# Nanobody mutations against a TIGR00268 family protein

The target is a TIGR00268 family protein from Candidatus Lokiarchaeota archaeon.

Target sequence: MACFSSRIPYDQEINEEKLDMIREAETFLRNTYNLNQLRVRLHAGKLARIELMPEDIMKVMTNENVKKIKTKFKQLGFCYITIDLEGFRSGSLNEVLTFNEED

Starting nanobody, numbered sequentially along the chain: QVQLQESGGGLVQAGGSLRLSCAASGSSFIIVYMDWDRQAPGKQRELVATIDFDGITYYADSVKGRFTISRDNAKNTVYLQMNSLKPEDTAVYYCNADILGSSSYETDYWGQGTQVTVSS

Structure prediction before any mutation:
Amino acid sequence: MACFSSRIPYDQEINEEKLDMIREAETFLRNTYNLNQLRVRLHAGKLARIELMPEDIMKVMTNENVKKIKTKFKQLGFCYITIDLEGFRSGSLNEVLTFNEED
Amino acid sequence: QVQLQESGGGLVQAGGSLRLSCAASGSSFIIVYMDWDRQAPGKQRELVATIDFDGITYYADSVKGRFTISRDNAKNTVYLQMNSLKPEDTAVYYCNADILGSSSYETDYWGQGTQVTVSS
């Protein structure tokens, strides 16, 4: 039975779909609001955590813009759409595990 | 599991060059971003350069024009070419990879760091 090899293509297809969600969300934000550095992080439950440069947060998060962002991200497949108040940074996906700042 | 290993650090005179490598092993995942961060003694870690899946790059202002990030997807390896090095570039350089894998969510992996020391 040839079911074994189909698992590998299925896992890659799912990861490609998720990459496309991230890419399209970032492209939308970058182009619509003329932003430079940003990331959209994909978390469990299809939660988007938007990381903007700190100076871009207040520029982007107006009532009108929030409606557009919500509509677009829902169309891309996100269920929850959030903004990270700490902004753009490396390694934010597992900060809980590393305990920065101070011991 | 993905493991990241940095190499290429060392001692170099100001004005010199080094090339850092970060190799990912065991990867069955998609690498969304690969970053180089650095941390000097007594300072906070800072992003130096990043490259995404499509090859789009970003550089911190302090290194623009001197550092170049690149990736070789066939080898799952990211490079940081550091030219015109200055004493203020002295730091531990860390590789970070943002990965989509079996968990269906992005996960970060960090290397253990490689020391770069630039003497005046």

All structures and binding effects here are predictions from modelled interfaces, not measurements.

## Tyr58 to Asn, Tyr105 to Trp

This mutant ranks about level with the starting nanobody, which remains the running best. In CDR2, Asn58 replaces packing against target Gln37 with a hydrogen bond. In CDR3, the larger Trp105 keeps tyrosine's contacts with target His43 and Ala44 and also reaches Leu42. The pose shifts, and the added contacts bring no net benefit.

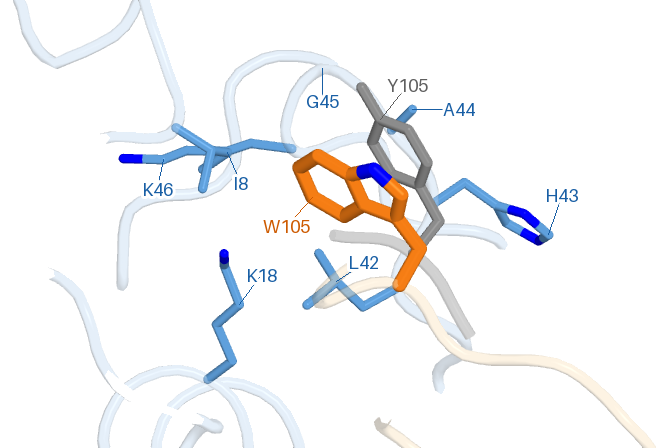
Tyr105 to Trp near target Leu42, His43 and Ala44, with the old side chain gray, the new one orange and target residues blue. In every panel, a dashed line is a polar contact in that particular model; some don't hold up in repeat predictions, and the text doesn't count them.

## Tyr33 to Gly, Tyr105 to Leu

The modelled interaction gets weaker. Tyr33, in CDR1, hydrogen-bonds to target Glu26 and packs against Arg39, while glycine has no side chain for either job. Leu105 only grazes target His43. As the pose shifts, binder Glu106 also loses its backbone hydrogen bond to target Leu42. Either lost ring could contribute.

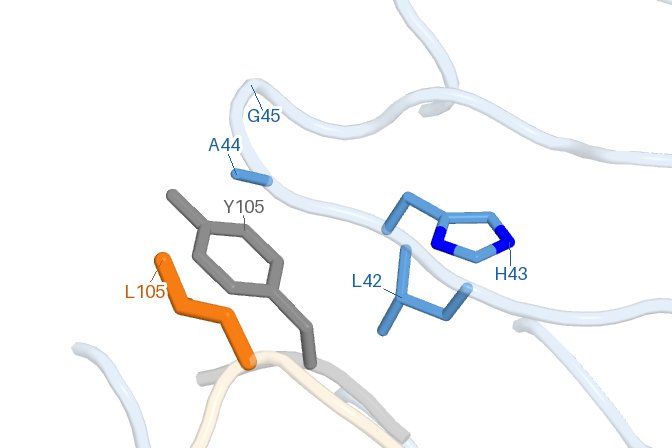
Tyr105 to Leu beside target His43 and Ala44.

## Tyr33 to Pro, Glu106 to Val

This pair ranks worse, and the model cannot place the mutant reliably. Proline lacks the hydroxyl that Tyr33 offers target Glu26. Glu106, in CDR3, lies against target Ile22, Arg41 and Leu93 and pairs backbones with strand residue Leu42. Valine may be too short to cover that patch, but its effect is not isolated.

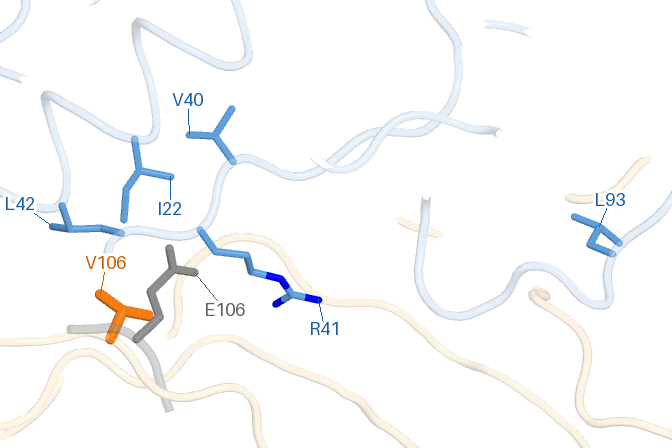
Glu106 to Val among target Ile22, Arg41, Leu42 and Leu93.

## Asn96 to Pro, Glu106 to Asp

By the model, this mutant is less likely to bind, and its placement is uncertain. Asn96 hardly contacts target Gly91, but proline there could distort the base of CDR3. Asp106 keeps glutamate's charge with a shorter reach, which may make the contacts with target Ile22 and Leu42 harder to form.

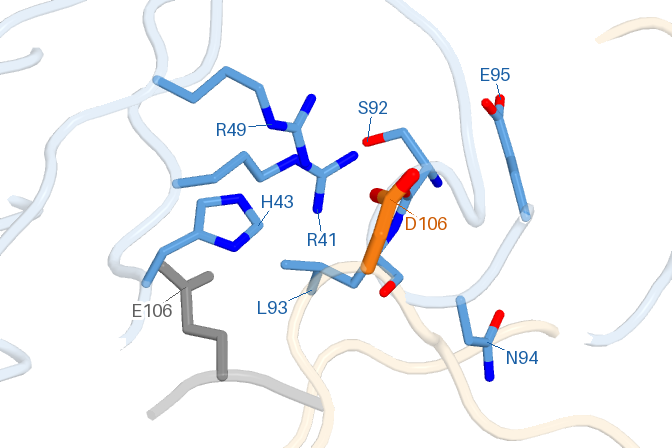
Glu106 to Asp, overlaid on the earlier pose, near target Arg41, His43 and Leu93.

## Gly101 to Pro, Tyr105 to Pro

The two CDR3 prolines leave the ranking essentially unchanged, and neither is kept. Pro101 brushes target Asn15, as glycine does. Pro105 gives up packing on target Ala44 and only skims His43. The pose shifts, binder Val32 reaches target Ile22, and binder Glu106 loses its backbone bond to target Leu42. Neither that bond nor an aromatic ring at 105 appears indispensable.

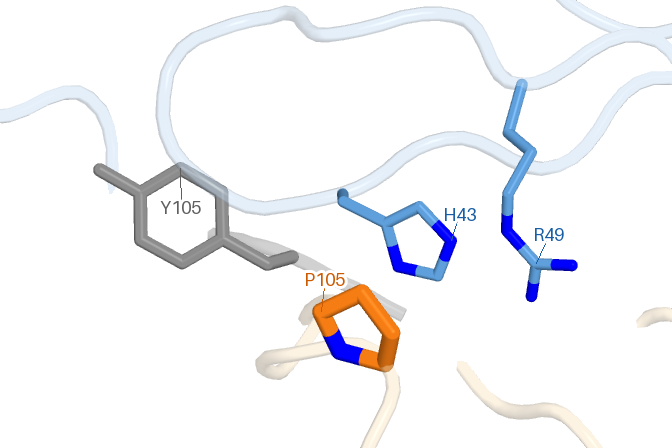
Tyr105 to Pro near target His43 and Arg49, with the old binder overlaid on the new pose.

## Tyr58 to Gln, Thr107 to Trp

The modelled interaction is about as strong as before, so the running best stands. Like asparagine, Gln58 hydrogen-bonds to target Gln37 in place of packing on it. Thr107 sits at the edge of target Leu93, and tryptophan finds no lasting contact in the shifted pose, so its large surface goes unused.

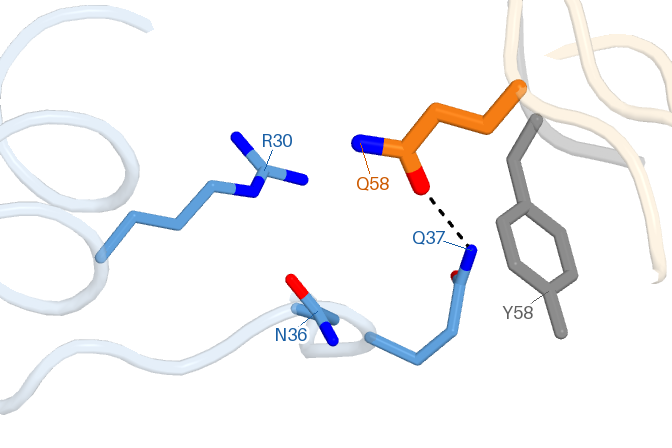
Tyr58 to Gln beside target Gln37, with Arg30 and Asn36.

## Tyr33 to Arg, Leu100 to Asn

This mutant ranks far worse, with no dependable pose. Arginine could in principle pair with target Glu26, but it would also bring positive charge close to Arg39. Leu100, in CDR3, rests on target helix residues Asn15, Lys18 and Leu19, where small, polar asparagine is plausibly a poor substitute. Either mutation, or both, may be responsible.

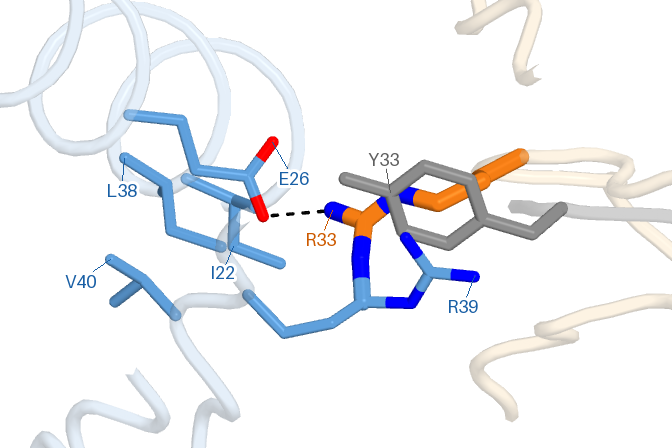
Tyr33 to Arg near target Glu26, Arg39 and Val40.

## Leu100 to Phe, Tyr105 to Phe

The ranking stays about the same, and the pair is not kept. Phe100 retains leucine's helix contacts and extends to target Ile22, suggesting room for a larger hydrophobic group. Phe105 holds target Ala44 but loses His43. In the shifted pose, binder Glu106 loses contacts with target Ile22, Arg41 and Leu42, perhaps offsetting any gain.

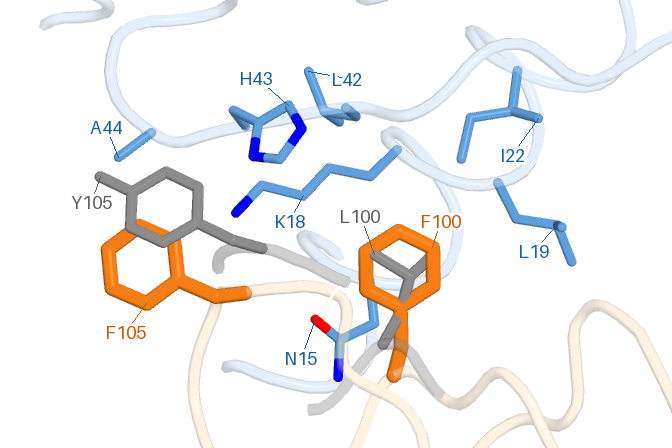
Leu100 to Phe and Tyr105 to Phe, with target Lys18, Leu19, Ile22 and Ala44.

## Tyr58 to Phe, Asp108 to Ser

No clear change in stability is predicted, and neither mutation carries forward. Phe58 still packs on target Gln37, so the hydroxyl seems dispensable. At the end of CDR3, Asp108 hydrogen-bonds along the target loop from Ser92 to Asn94. Serine touches only Leu93 and Asn94, but a new salt bridge from binder Asp98 to target Arg39 may compensate.

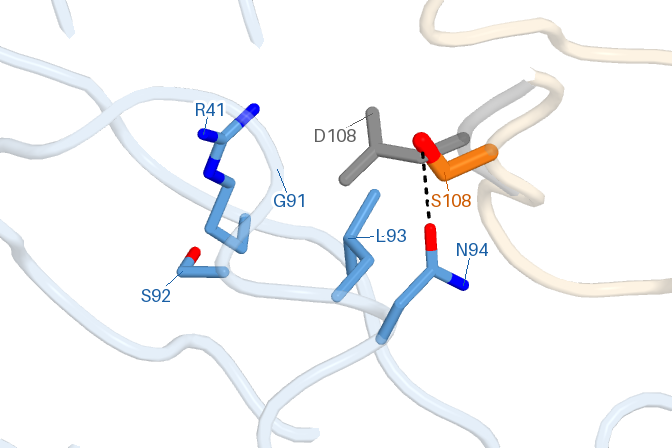
Asp108 to Ser beside the target loop from Gly91 to Asn94.

## Phe53 to Tyr, Glu106 to Leu

These mutations are predicted to stabilize the complex, and the mutant becomes the running best. In CDR2, Tyr53 keeps phenylalanine's packing on target Leu19 and adds Arg23. Leu106 retains target Ile22, Arg41 and the backbone pairing with Leu42, while losing Leu93 and glutamate's additional hydrogen bond. Leucine may suit this largely nonpolar patch better than a charge does. The pose also shifts, adding a backbone bond from binder Leu100 to target Asn15, and the gain cannot be assigned to either mutation alone.

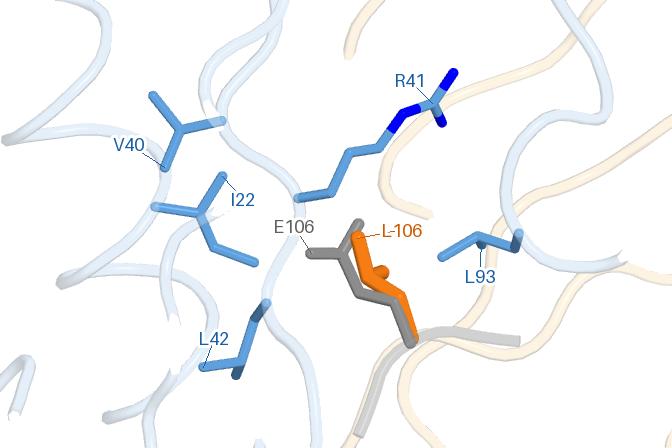
Glu106 to Leu among target Ile22, Arg41 and Leu42.

## Tyr53 to Asp, Leu106 to Gln

Compared with the new running best, this mutant ranks worse. Asp53 still touches target Leu19 and trades packing on Arg23 for a salt bridge. Gln106 restores the contacts that glutamate made. The added polar interactions may not repay the cost of shedding water and losing hydrophobic surface against target Leu19 and Ile22.

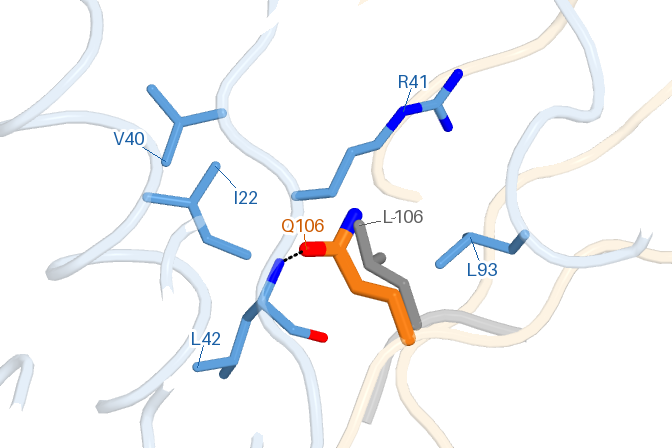
Leu106 to Gln among target Ile22, Arg41, Leu42 and Leu93.

## Asp54 to Thr, Ser103 to Asp

The model makes this mutant less likely to bind. Asp54, in CDR2, forms a salt bridge with target Arg23, whereas threonine makes no stable contact. Position 103 stays clear of the target with either side chain. The lost bridge is the more direct explanation, and new salt bridges to target Arg41 and Arg89 in the shifted pose do not rescue the mutant.

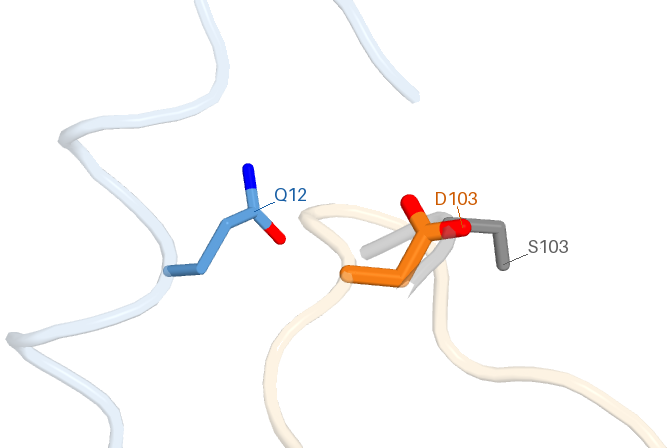
Ser103 to Asp, with target Gln12.

## Thr107 to Glu, Asp108 to Glu

The modelled interaction gets stronger, and both glutamates join the running best. Glu107, like threonine, only grazes target Leu93. In the running best's pose, Asp108 packs on target Leu93 and hydrogen-bonds to Asn94. The longer Glu108 bonds to the backbone of Gly91 and Asn94 and packs on all three residues. That reach is a plausible source of the gain, although Glu107 may contribute.

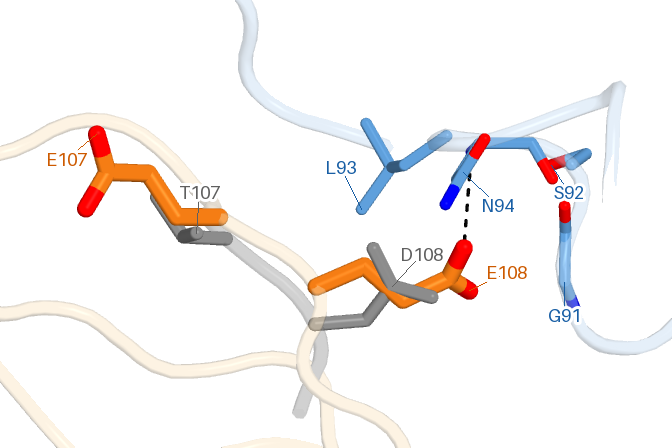
Thr107 to Glu and Asp108 to Glu along target Gly91 to Asn94.

## Met34 to Gly, Ile99 to Val

This mutant ranks better and becomes the running best. Neither position, in CDR1 and CDR3 respectively, holds a contact with the target before or after, and binder Tyr58 loses its packing on target Phe88. The contacts do not explain the improvement. Smaller side chains might let the loops settle differently, but that is conjecture.

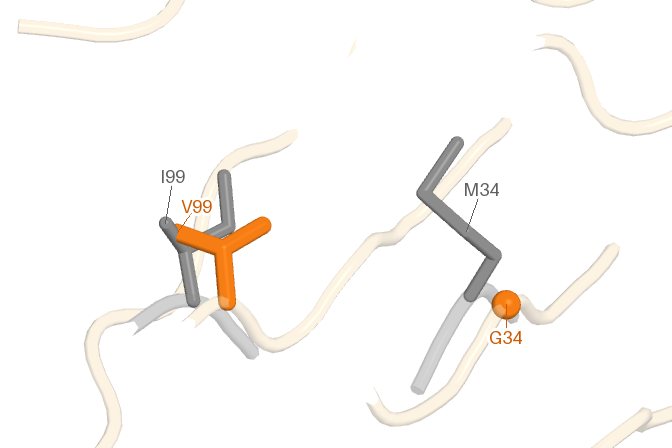
Met34 to Gly and Ile99 to Val, with no target residue close enough to show.

## Tyr105 to Phe, Leu106 to Phe

The pair is predicted to destabilize the complex. Phe105 keeps tyrosine's contacts with target Leu42, His43 and Ala44. Phe106 keeps leucine's contacts and adds packing on target Leu42, while binder Asp98 loses target Leu93. Since Phe105 appears in an earlier neutral mutant, crowding at 106 is a reasonable suspicion, though the contacts do not establish it.

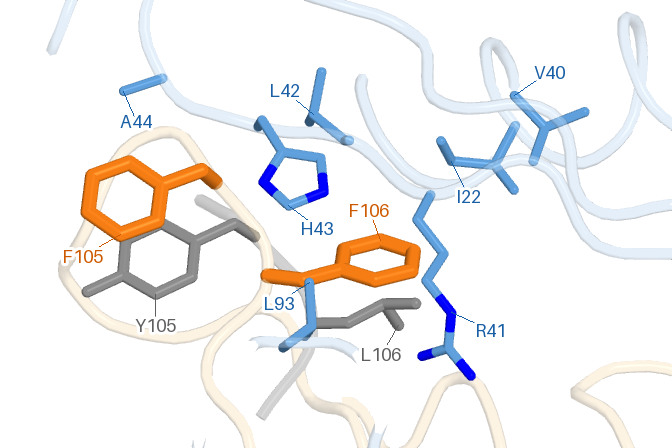
Tyr105 to Phe and Leu106 to Phe, with target Ile22 and Arg41 to Ala44.

## Leu100 to Gln, Ser102 to Arg

The predicted interaction becomes much weaker, and the model finds no trustworthy pose. Glutamine puts a polar group where Leu100 packs on target Asn15, Lys18 and Leu19. Ser102 has no lasting target contact to lose, though arginine adds bulk and charge. Together with the Asn100 mutant, this suggests that position 100 needs a hydrophobic side chain.

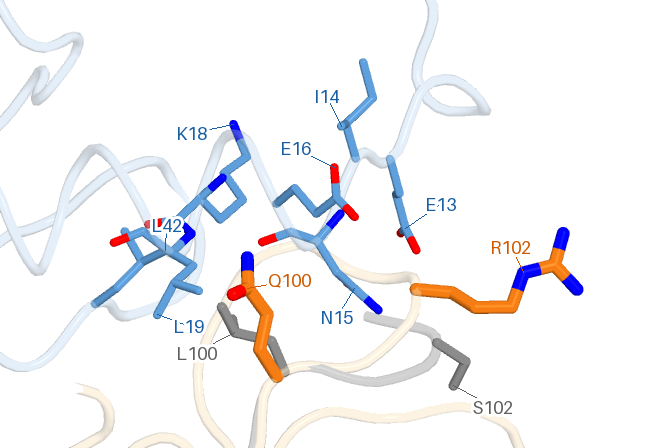
Leu100 to Gln and Ser102 to Arg, overlaid on the earlier pose, near target Asn15, Lys18 and Leu19.

## Ile51 to Tyr, Glu107 to Asp

This mutant ranks worse. Position 51, in CDR2, contacts the target with neither side chain, and Asp107 loses only a marginal touch on target Leu93. Elsewhere, binder Thr50 and Glu108 lose hydrogen bonds to target Arg39 and Asn94, and binder Leu106 loses target Ile22. The effect is probably indirect, perhaps from bulky Tyr51 disturbing its neighbors.

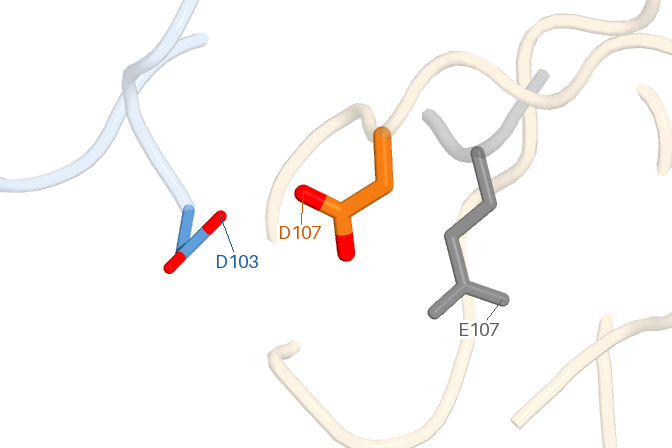
Glu107 to Asp, with the target's Asp103.

## The resulting nanobody and what the target favors

The best design overall carries Met34 to Gly, Phe53 to Tyr, Ile99 to Val, Glu106 to Leu, Thr107 to Glu and Asp108 to Glu. It ranks far better than the start, and its modelled interface is of moderate confidence.

Final sequence: QVQLQESGGGLVQAGGSLRLSCAASGSSFIIVYGDWDRQAPGKQRELVATIDYDGITYYADSVKGRFTISRDNAKNTVYLQMNSLKPEDTAVYYCNADVLGSSSYLEEYWGQGTQVTVSS

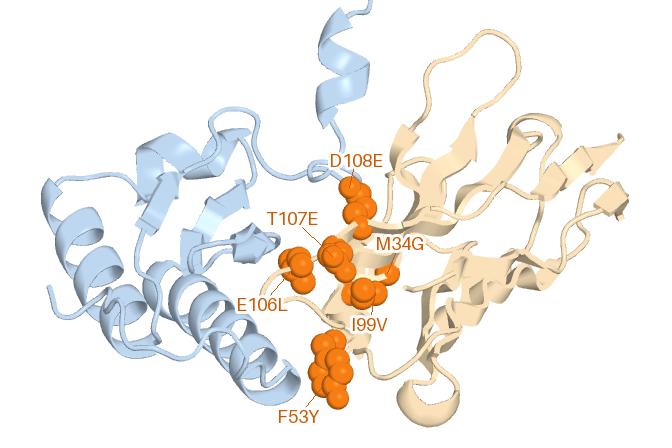
The final complex, with the target pale blue, the binder pale orange and the mutated side chains as orange spheres.

Mutations come in pairs throughout, so single-position preferences are inferences. The predictions favor hydrophobic cover for the target helix around Leu19 and Ile22: leucine or phenylalanine at binder position 100, tyrosine at 53, and leucine at 106, whose backbone pairs with target Leu42.

Around that patch, they favor keeping binder Tyr33 against target Glu26 and Arg39, and binder Asp54 paired with target Arg23. Glutamate at 108, alongside Glu107, suits the target loop from Gly91 to Asn94. The salt bridge from binder Asp98 to target Arg41 persists but is untested by mutation. Binder positions 58 and 105 appear tolerant.

The predictions argue against polar residues at 100, replacing Tyr33, removing the charge at 54, and aspartate at 53 or tyrosine at 51. At 106, the mutants with shorter residues, glutamine or phenylalanine all rank worse, which leaves a medium-sized aliphatic side chain as the best-supported choice.